Researcher: The target is an RNA-binding protein from a Planctomycetota bacterium, possibly just one domain of it.

Target sequence: MAGSNEISRRDGLTLAQAVKAAGLAETGGQGKFIIREGQIRVNGVPETKPGAQLKVGDRIAMDGEPEWIVTE

Starting antibody Fv: VH: EVQLVESGGGLVQPGGSLRLSCAASGFTSSKAEMHWVRQAPGKGLEWVAGIFLSSGRTYYADSVKGRFTISADTSKNTAYLQMNSLRAEDTAVYYCAREDIESDDGMAYWGQGTLVTVSS VL: DIQMTQSPSSLSASVGDRVTITCRASQDIDNYLAWYQQKPGKAPKLLISWADSLQSGVPSRFSGSGSGTDFTLTISSLQPEDFATYYCQQNLDLPLTFGQGTKVEIK

The predicted pose of the binder on its target:
Amino acid sequence: MAGSNEISRRDGLTLAQAVKAAGLAETGGQGKFIIREGQIRVNGVPETKPGAQLKVGDRIAMDGEPEWIVTE
Amino acid sequence: EVQLVESGGGLVQPGGSLRLSCAASGFTSSKAEMHWVRQAPGKGLEWVAGIFLSSGRTYYADSVKGRFTISADTSKNTAYLQMNSLRAEDTAVYYCAREDIESDDGMAYWGQGTLVTVSS
Amino acid sequence: DIQMTQSPSSLSASVGDRVTITCRASQDIDNYLAWYQQKPGKAPKLLISWADSLQSGVPSRFSGSGSGTDFTLTISSLQPEDFATYYCQQNLDLPLTFGQGTKVEIK
């Protein structure tokens, strides 16, 4: 199915915004703490900065959750 | 009822070491970040180090990396800052502060501060 | 690292004045912004979190606004106990970073 597990970058997208949009966190505060603790990988590597800017094609992962891809 | 109390400050020569303690009391949850924030005389606030109490994950400002070590003993409700290879620019009042993860209200709890003076 | 720039660095005001202090982040921090008050010889006190949420016990004359990169702390009617230094602080990325401070003095 096309479009499943995709998040549009459009004019800019931080990791914190993506984690919330993907439903990996319920609140912005929760997203901040799970990212800082290293529970989120970007392209297979833990990213600990909630403010990290994402690029088209980036893949966001958390153990036990479906992977997400950043699109236009 | 809730309280943070720093201790361990004092006068030390450059190159020396000190260990600061931050004793916490009255808190009912260990789901928190503990931070050390310093303030040089007449200057602003500078974040130094942080530790997630639940995971033990630690973070440092570039100015102190490799010289300072933050740690916590949750059984004693105490956080520590081991400061090695001290320099004159490390002279400051050192505060411990706590941010509760669930409330996420920023650093809502602060100790009174402990003075570290690095001077020949 | 996210840099925080505060202005003015100091100001003089009279009791009853409306005071505004601004804070600018070097990158988008959404609303991950806190304001602290510090009196001489004392630890900082958290006034506002999430850019505009007053901490319990903070008088309603204090308010915060802004999002993204530009933020404002307002004291609607300055009181004698409000003469202090005020700091903004971004709470998004580590290292946590503070503005340089704004000292509010009695005129």
């Amino acid at each position: 199915m096309a479009g499943s597990n995709e998040i549009s970058r459009r004019d800019g997208l931080t990791l914190a915004q993506a984690v919330k949009a993907a439903g990996l966190a319920e609140t912005g505060g929760q997203g901040k703490f799970i990212i800082r603790e290293g529970q989120i990988r970007v392209n297979g590597v833990p990213e600990t900065k909630p403010g990290a800017q994402l690029k088209v094609g980036d893949r966001i992962a958390m153990d036990g959750e479906p992977e997400w891809i950043v699109t236009e | 009822e809730v309280q943070l109390v720093e201790s361990g400050g004092g006068l030390v020569q450059p190159g020396g070491s000190l260990r600061l303690s931050c004793a916490a009391s009255g808190f009912t949850s260990s789901k928190a970040e503990m931070h050390w924030v310093r303030q040089a005389p007449g200057k602003g606030l500078e974040w130094v180090a942080g530790i997630f109490l639940s995971s033990g994950r630690t973070y440092y400002a570039d100015s102190v990396k490799g010289r300072f070590t933050i740690s916590a003993d949750t059984s004693k409700n105490t956080a520590y800052l081991q400061m090695n290879s001290l320099r004159a620019e490390d002279t400051a009042v050192y505060y411990c502060a706590r941010e509760d993860i669930e409330s996420d209200d920023g650093m809502a709890y602060w100790g009174q501060g402990t003075l570290v003076t690095v001077s020949s | 690292d996210i840099q925080m720039t505060q202005s003015p660095s100091s100001l003089s005001a009279s009791v009853g004045d409306r005071v505004t202090i601004t804070c600018r982040a070097s990158q988008d921090i959404d609303n991950y912004l806190a304001w602290y008050q510090q009196k001489p010889g004392k630890a900082p006190k958290l006034l506002i979190s999430w850019a505009d949420s007053l901490q319990s016990g903070v008088p309603s004359r204090f308010s915060g606004s802004g999002s993204g990169t530009d933020f404002t702390l307002t004291i609607s009617s300055l009181q004698p106990e409000d003469f202090a230094t005020y700091y903004c602080q971004q709470n998004l990325d580590l290292p946590l970073t503070f503005g340089q401070g704004t000292k509010v003095e009695i005129k």

How does it sit?

Modeller: Every structure and outcome here is a computed prediction, not an assay measurement. Numbering runs sequentially along each chain. HC and LC mark the antibody's heavy and light chains, and unmarked residues are the target's.

The Fv gathers around a helical stretch bearing K32, F33, R36 and E37. HC E99 and HC D104 form salt bridges with K32, and HC E33 forms one with R36. HC F52 and HC I101 rest against F33, while LC CDR3 follows the K49 to G51 loop.

Researcher: The first trial combines LC L94->Y and LC L96->M. LC L94 lies against R36 and hydrogen-bonds to K49 through its backbone, while LC L96 only grazes R36. What happens?

Modeller: Predicted binding is weaker. The tyrosine keeps both contacts and the methionine settles against R36, but HC E33 leaves F33 and LC D30 loses its hydrogen bond to Q17. Extra bulk beside R36 may shift the fit.

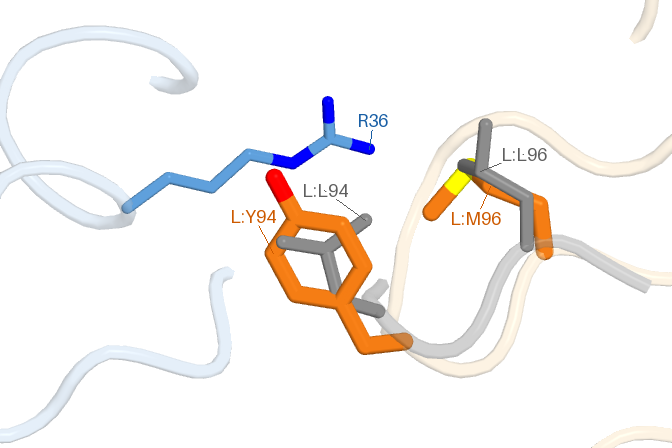
LC L94->Y and LC L96->M near R36, with old side chains gray, new ones orange and target residues blue. Only one of the repeated predictions is pictured each time, with dashes for its possible hydrogen bonds; the text follows the consensus of the predictions, so the two can differ.

Researcher: What about LC L94->F alone, at that same spot beside R36 and K49?

Modeller: It is inferior by the score. The ring lies on R36 and HC D105 gains a salt bridge to K32, but the backbone bond to K49 and the Q17 bond both go. In these surroundings, the ring seems to disturb the loop's placement.

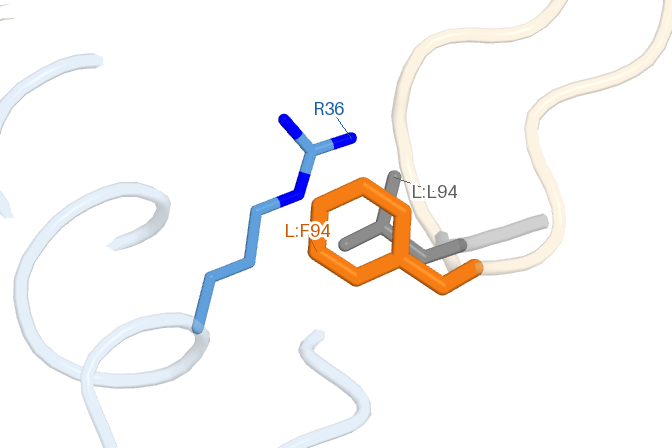
LC L94->F beside the target's R36.

Researcher: Take HC D104->P with LC Y32->F. The aspartate touches G29 and pairs with K32. The tyrosine rests on G28 and K32 and hydrogen-bonds to the G28 backbone.

Modeller: The pair gives weaker predicted binding. Proline makes no lasting contact, and phenylalanine keeps the packing but has no hydroxyl for the hydrogen bond. LC W50 also leaves G29. HC D105 picks up K32, apparently without making up for these losses.

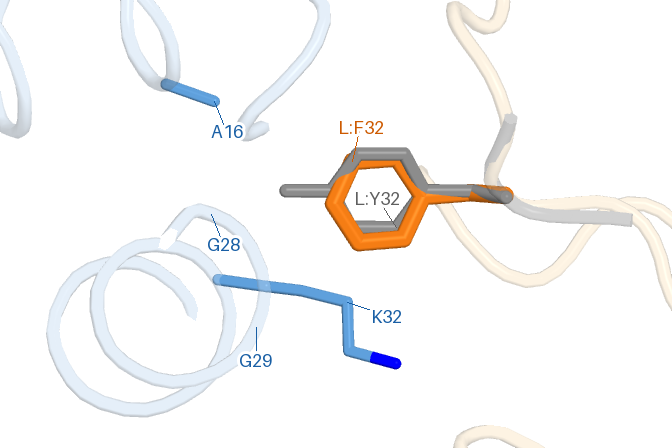
LC Y32->F with the target's A16, G28, G29 and K32.

Researcher: And LC D30->N with LC Y32->P? These CDR1 residues supply the Q17 bond and the contacts with G28 and K32, respectively.

Modeller: That design is far inferior by the score. It has no reliable modelled pose, so contacts cannot explain the result. Proline removes the ring and might distort the loop, but the substitutions are not separated.

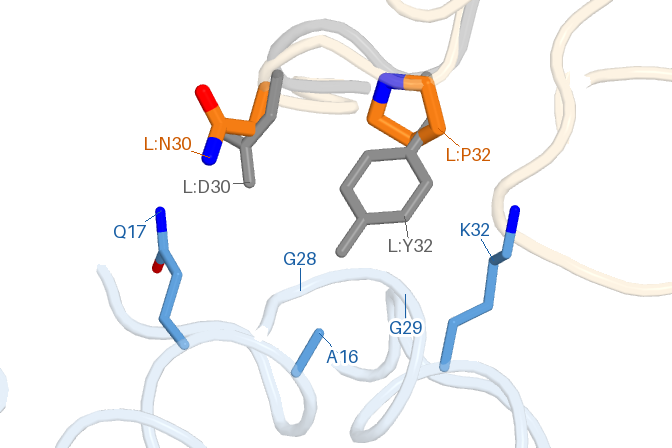
LC Y32->P and LC D30->N with the target's A16, Q17, G28, G29 and K32.

Researcher: How do HC I101->G and LC N91->D fare? The isoleucine leans on F33. The asparagine hydrogen-bonds to R36, and its backbone to both K32 and R36.

Modeller: Predicted binding is stronger, and this becomes the parent, the base for subsequent trials. LC D91 keeps the backbone bonds and forms salt bridges with both K32 and R36. The glycine only brushes G29 and F33, and HC S55 now meets E37, while LC D30 loses Q17 and LC Y32 loses G28. A carboxylate between two positive side chains is a plausible benefit, though the glycine may contribute too.

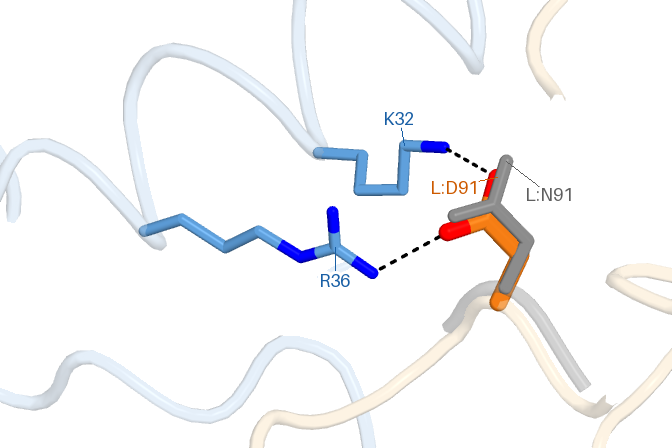
LC N91->D with the target's K32 and R36.

Researcher: HC F52 covers F33, R36 and E37. What does HC F52->S do?

Modeller: The score is essentially unchanged, so the parent stays. Serine gives up the packing but hydrogen-bonds to E37, as HC S55 now does, and the bonds to Q17 and G28 return. Polar contacts seem to offset the loss, suggesting the ring is dispensable.

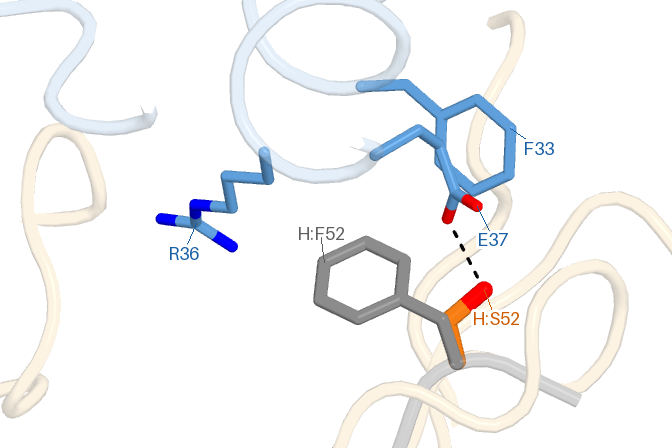
HC F52->S with the target's F33, R36 and E37.

Researcher: Consider HC E33->D with HC R57->S. The glutamate touches F33 and pairs with R36. The arginine lies along E37 and bonds to its backbone.

Modeller: Predicted binding is much weaker. The aspartate holds no lasting contact, the serine scarcely reaches E37, and HC S55 slips off it. Both replacements are shorter, so lost reach is a likely cause, even with the negative charge preserved.

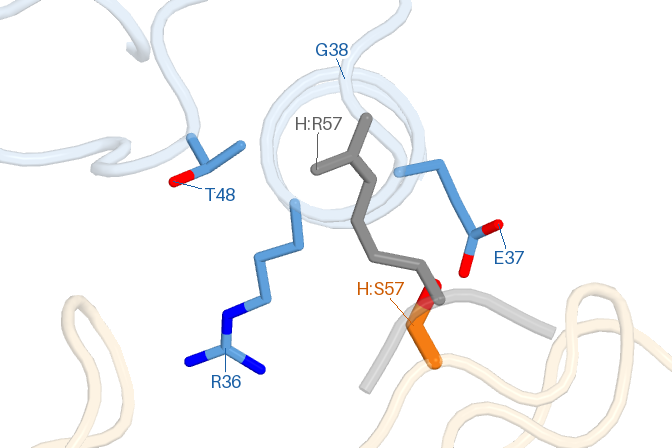
HC R57->S with the target's R36, E37, G38 and T48.

Researcher: What of HC E33->Q, at that F33 and R36 contact, with LC D93->E? That aspartate rests on K49 and hydrogen-bonds to the G51 backbone.

Modeller: This trial is inferior to the parent by the score. Neutral glutamine loses the salt bridge and only skims F33 and R36. The longer LC E93 keeps K49 but misses G51. Either loss could outweigh the new contacts from HC D104 to G29 and LC D91 to K32.

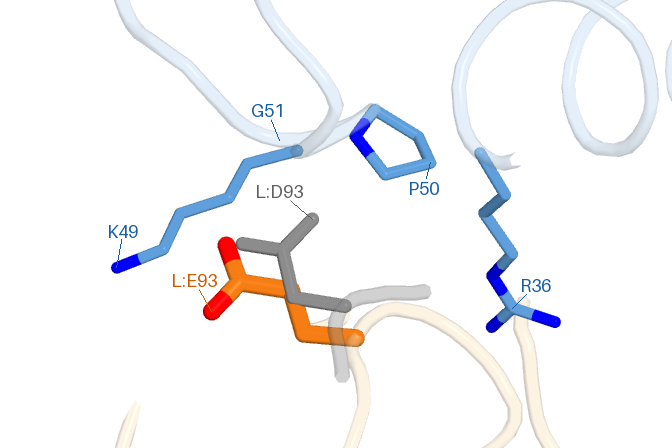
LC D93->E with the target's R36, K49, P50 and G51.

Researcher: LC L92 sits against P50 and G51, with its backbone bonded to R36. How does LC L92->S compare?

Modeller: It is far inferior by the score, and no dependable pose emerges. The starting contacts suggest that leucine gives this loop a nonpolar surface that a small, polar serine cannot provide.

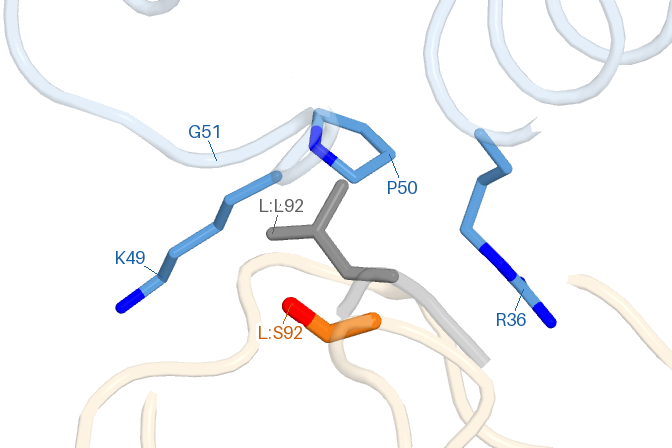
LC L92->S with the target's R36, K49, P50 and G51.

Researcher: Suppose HC S55->W comes with HC D105->N. The serine touches E37, and the aspartate has no consistent target contact in this parent.

Modeller: Predicted binding comes out weaker. Tryptophan spans F33 and E37, asparagine grazes K32, and neighbouring HC CDR3 residues gain contacts, but HC F52 loses F33. The large ring may compete for that surface, or removing a negative charge near K32 may hurt.

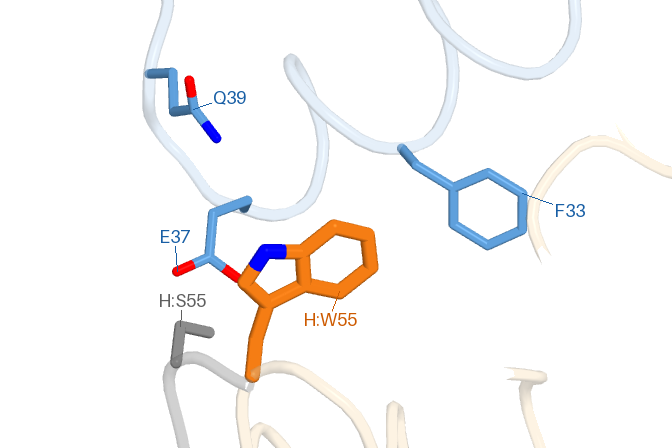
HC S55->W with the target's F33, E37 and Q39.

Researcher: And LC D93->T alone, changing the residue that meets K49 and G51?

Modeller: Much weaker predicted binding follows, with no trustworthy pose to inspect. Threonine is uncharged and branched, and glutamate missed G51 earlier, so this site plausibly wants both the charge and the short reach of aspartate.

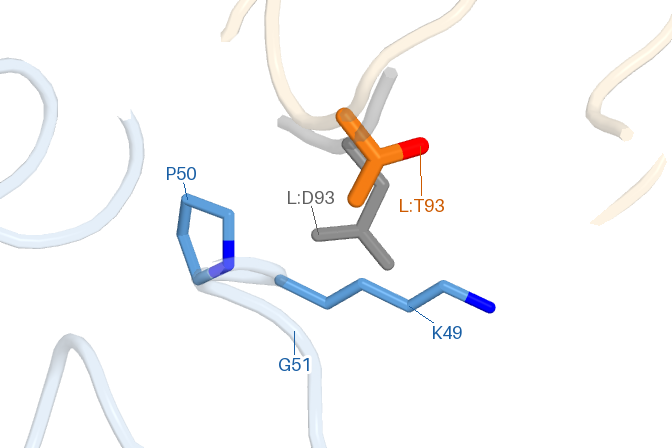
LC D93->T with the target's K49, P50 and G51.

Researcher: What about HC F52->V with LC L94->F? The former position covers F33, R36 and E37, and the leucine in this parent touches just R36.

Modeller: The combination is far superior by the score and becomes the parent. Valine keeps all three contacts. LC F94 lies on R36 and regains the backbone bond to K49, while HC E33 adds packing on R36 and HC R57 reaches G38. The same LC substitution hurt in the starting design, so context appears to matter. Perhaps valine makes room for the ring across R36, or the earlier substitutions help accommodate it.

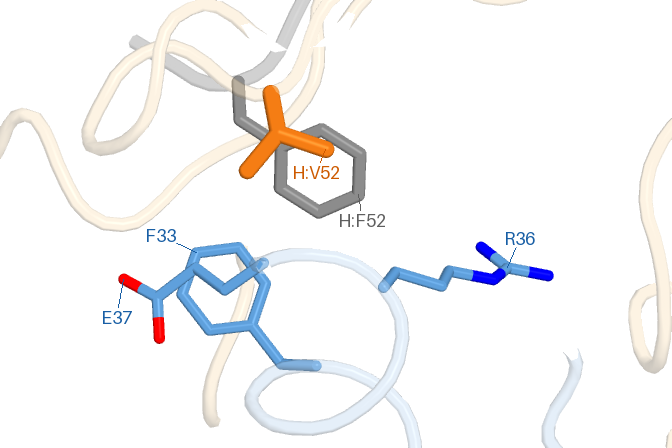
HC F52->V with the target's F33, R36 and E37.

Researcher: Take LC L92->I with LC L96->W. The first leucine holds P50, G51 and a backbone bond to R36, and the second hardly touches R36.

Modeller: Predicted binding is far weaker. Isoleucine keeps P50 and G51 but loses the backbone bond. Tryptophan presses on R36, HC E33 no longer packs there, and LC Y32 gains A16. Branching near the backbone or crowding at R36 could be responsible.

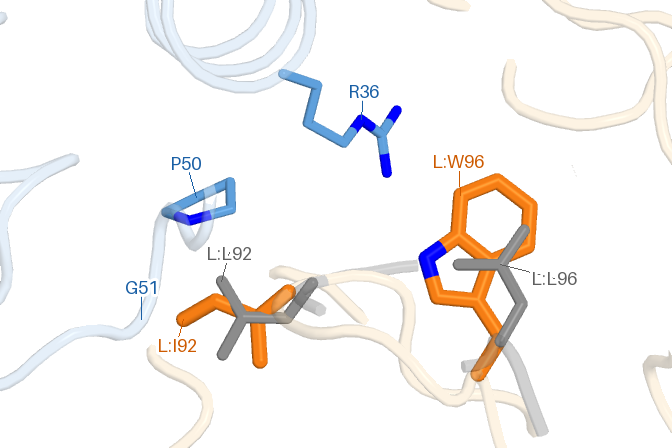
LC L92->I and LC L96->W with the target's R36, P50 and G51.

Researcher: How about HC K31->M with HC D104->E? In this parent the lysine lies on F33 and pairs with E37, while the aspartate has no stable contact.

Modeller: By the score, that is inferior. Methionine keeps F33 but cannot form the salt bridge. Glutamate only brushes K32, though LC D91 gains a backbone bond to it. The lost charge pair may matter, but neither substitution is isolated.

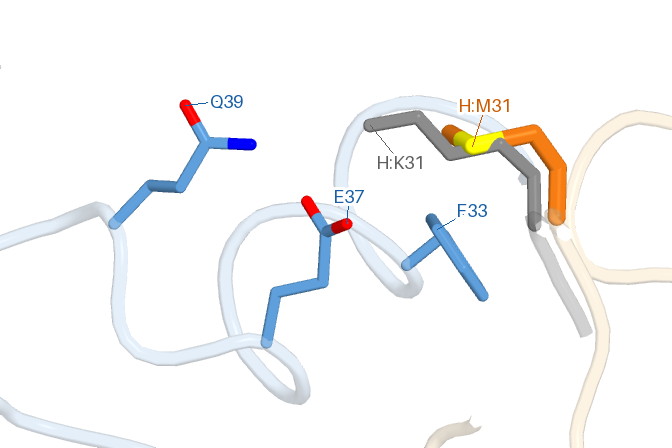
HC K31->M with the target's F33, E37 and Q39.

Researcher: What does HC D104->G do on its own, replacing that unengaged aspartate?

Modeller: It gives stronger predicted binding and is carried forward. The glycine backbone hydrogen-bonds to K32, and so does that of LC D91. Glycine's flexibility probably lets the loop approach in a way that the acids and rigid proline do not.

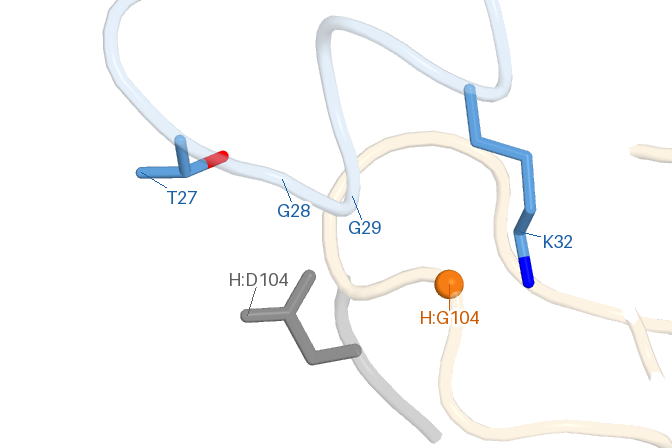
HC D104->G with the target's T27, G28, G29 and K32.

Researcher: Which design is best overall?

Modeller: That last one, which carries HC F52->V, HC I101->G, HC D104->G, LC N91->D and LC L94->F. Its predicted binding is far stronger than the starting design's, and its interface is modelled with confidence.

Final sequences: VH: EVQLVESGGGLVQPGGSLRLSCAASGFTSSKAEMHWVRQAPGKGLEWVAGIVLSSGRTYYADSVKGRFTISADTSKNTAYLQMNSLRAEDTAVYYCAREDGESGDGMAYWGQGTLVTVSS VL: DIQMTQSPSSLSASVGDRVTITCRASQDIDNYLAWYQQKPGKAPKLLISWADSLQSGVPSRFSGSGSGTDFTLTISSLQPEDFATYYCQQDLDFPLTFGQGTKVEIK

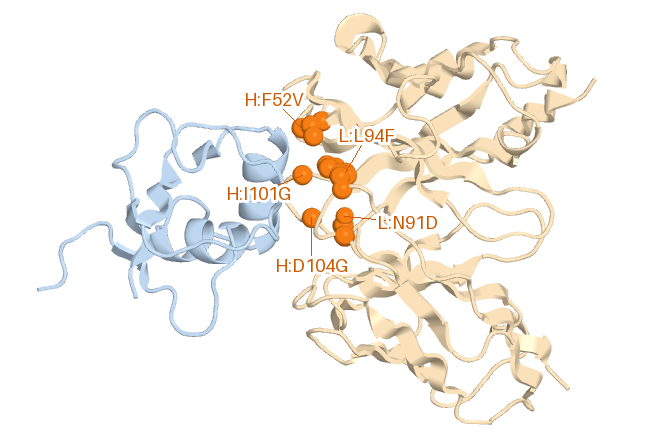
The whole final complex, with the target pale blue, the binder pale orange and side chains that differ from the start as orange spheres.

Researcher: What does this target want from a binder?

Modeller: The predictions favor carboxylates around K32 and R36, with LC D91 and HC E99 reaching both and HC E33 holding R36. They favor glycine at HC 104, whose backbone meets K32, and compact HC V52 combined with aromatic LC F94 around R36. The K49 to G51 loop is best served by leucine at LC 92 and aspartate at LC 93, the positions where single substitutions cost most. Around F33 and E37, the favored design keeps the long, positive HC K31 and HC R57, and it retains LC Y32 against K32.

The predictions argue against serine at LC 92 and threonine at LC 93. Less certainly, since these came in pairs, they discourage shortening or neutralizing HC E33, adding bulk at LC 96 or HC 55, and placing proline at LC 32 or HC 104.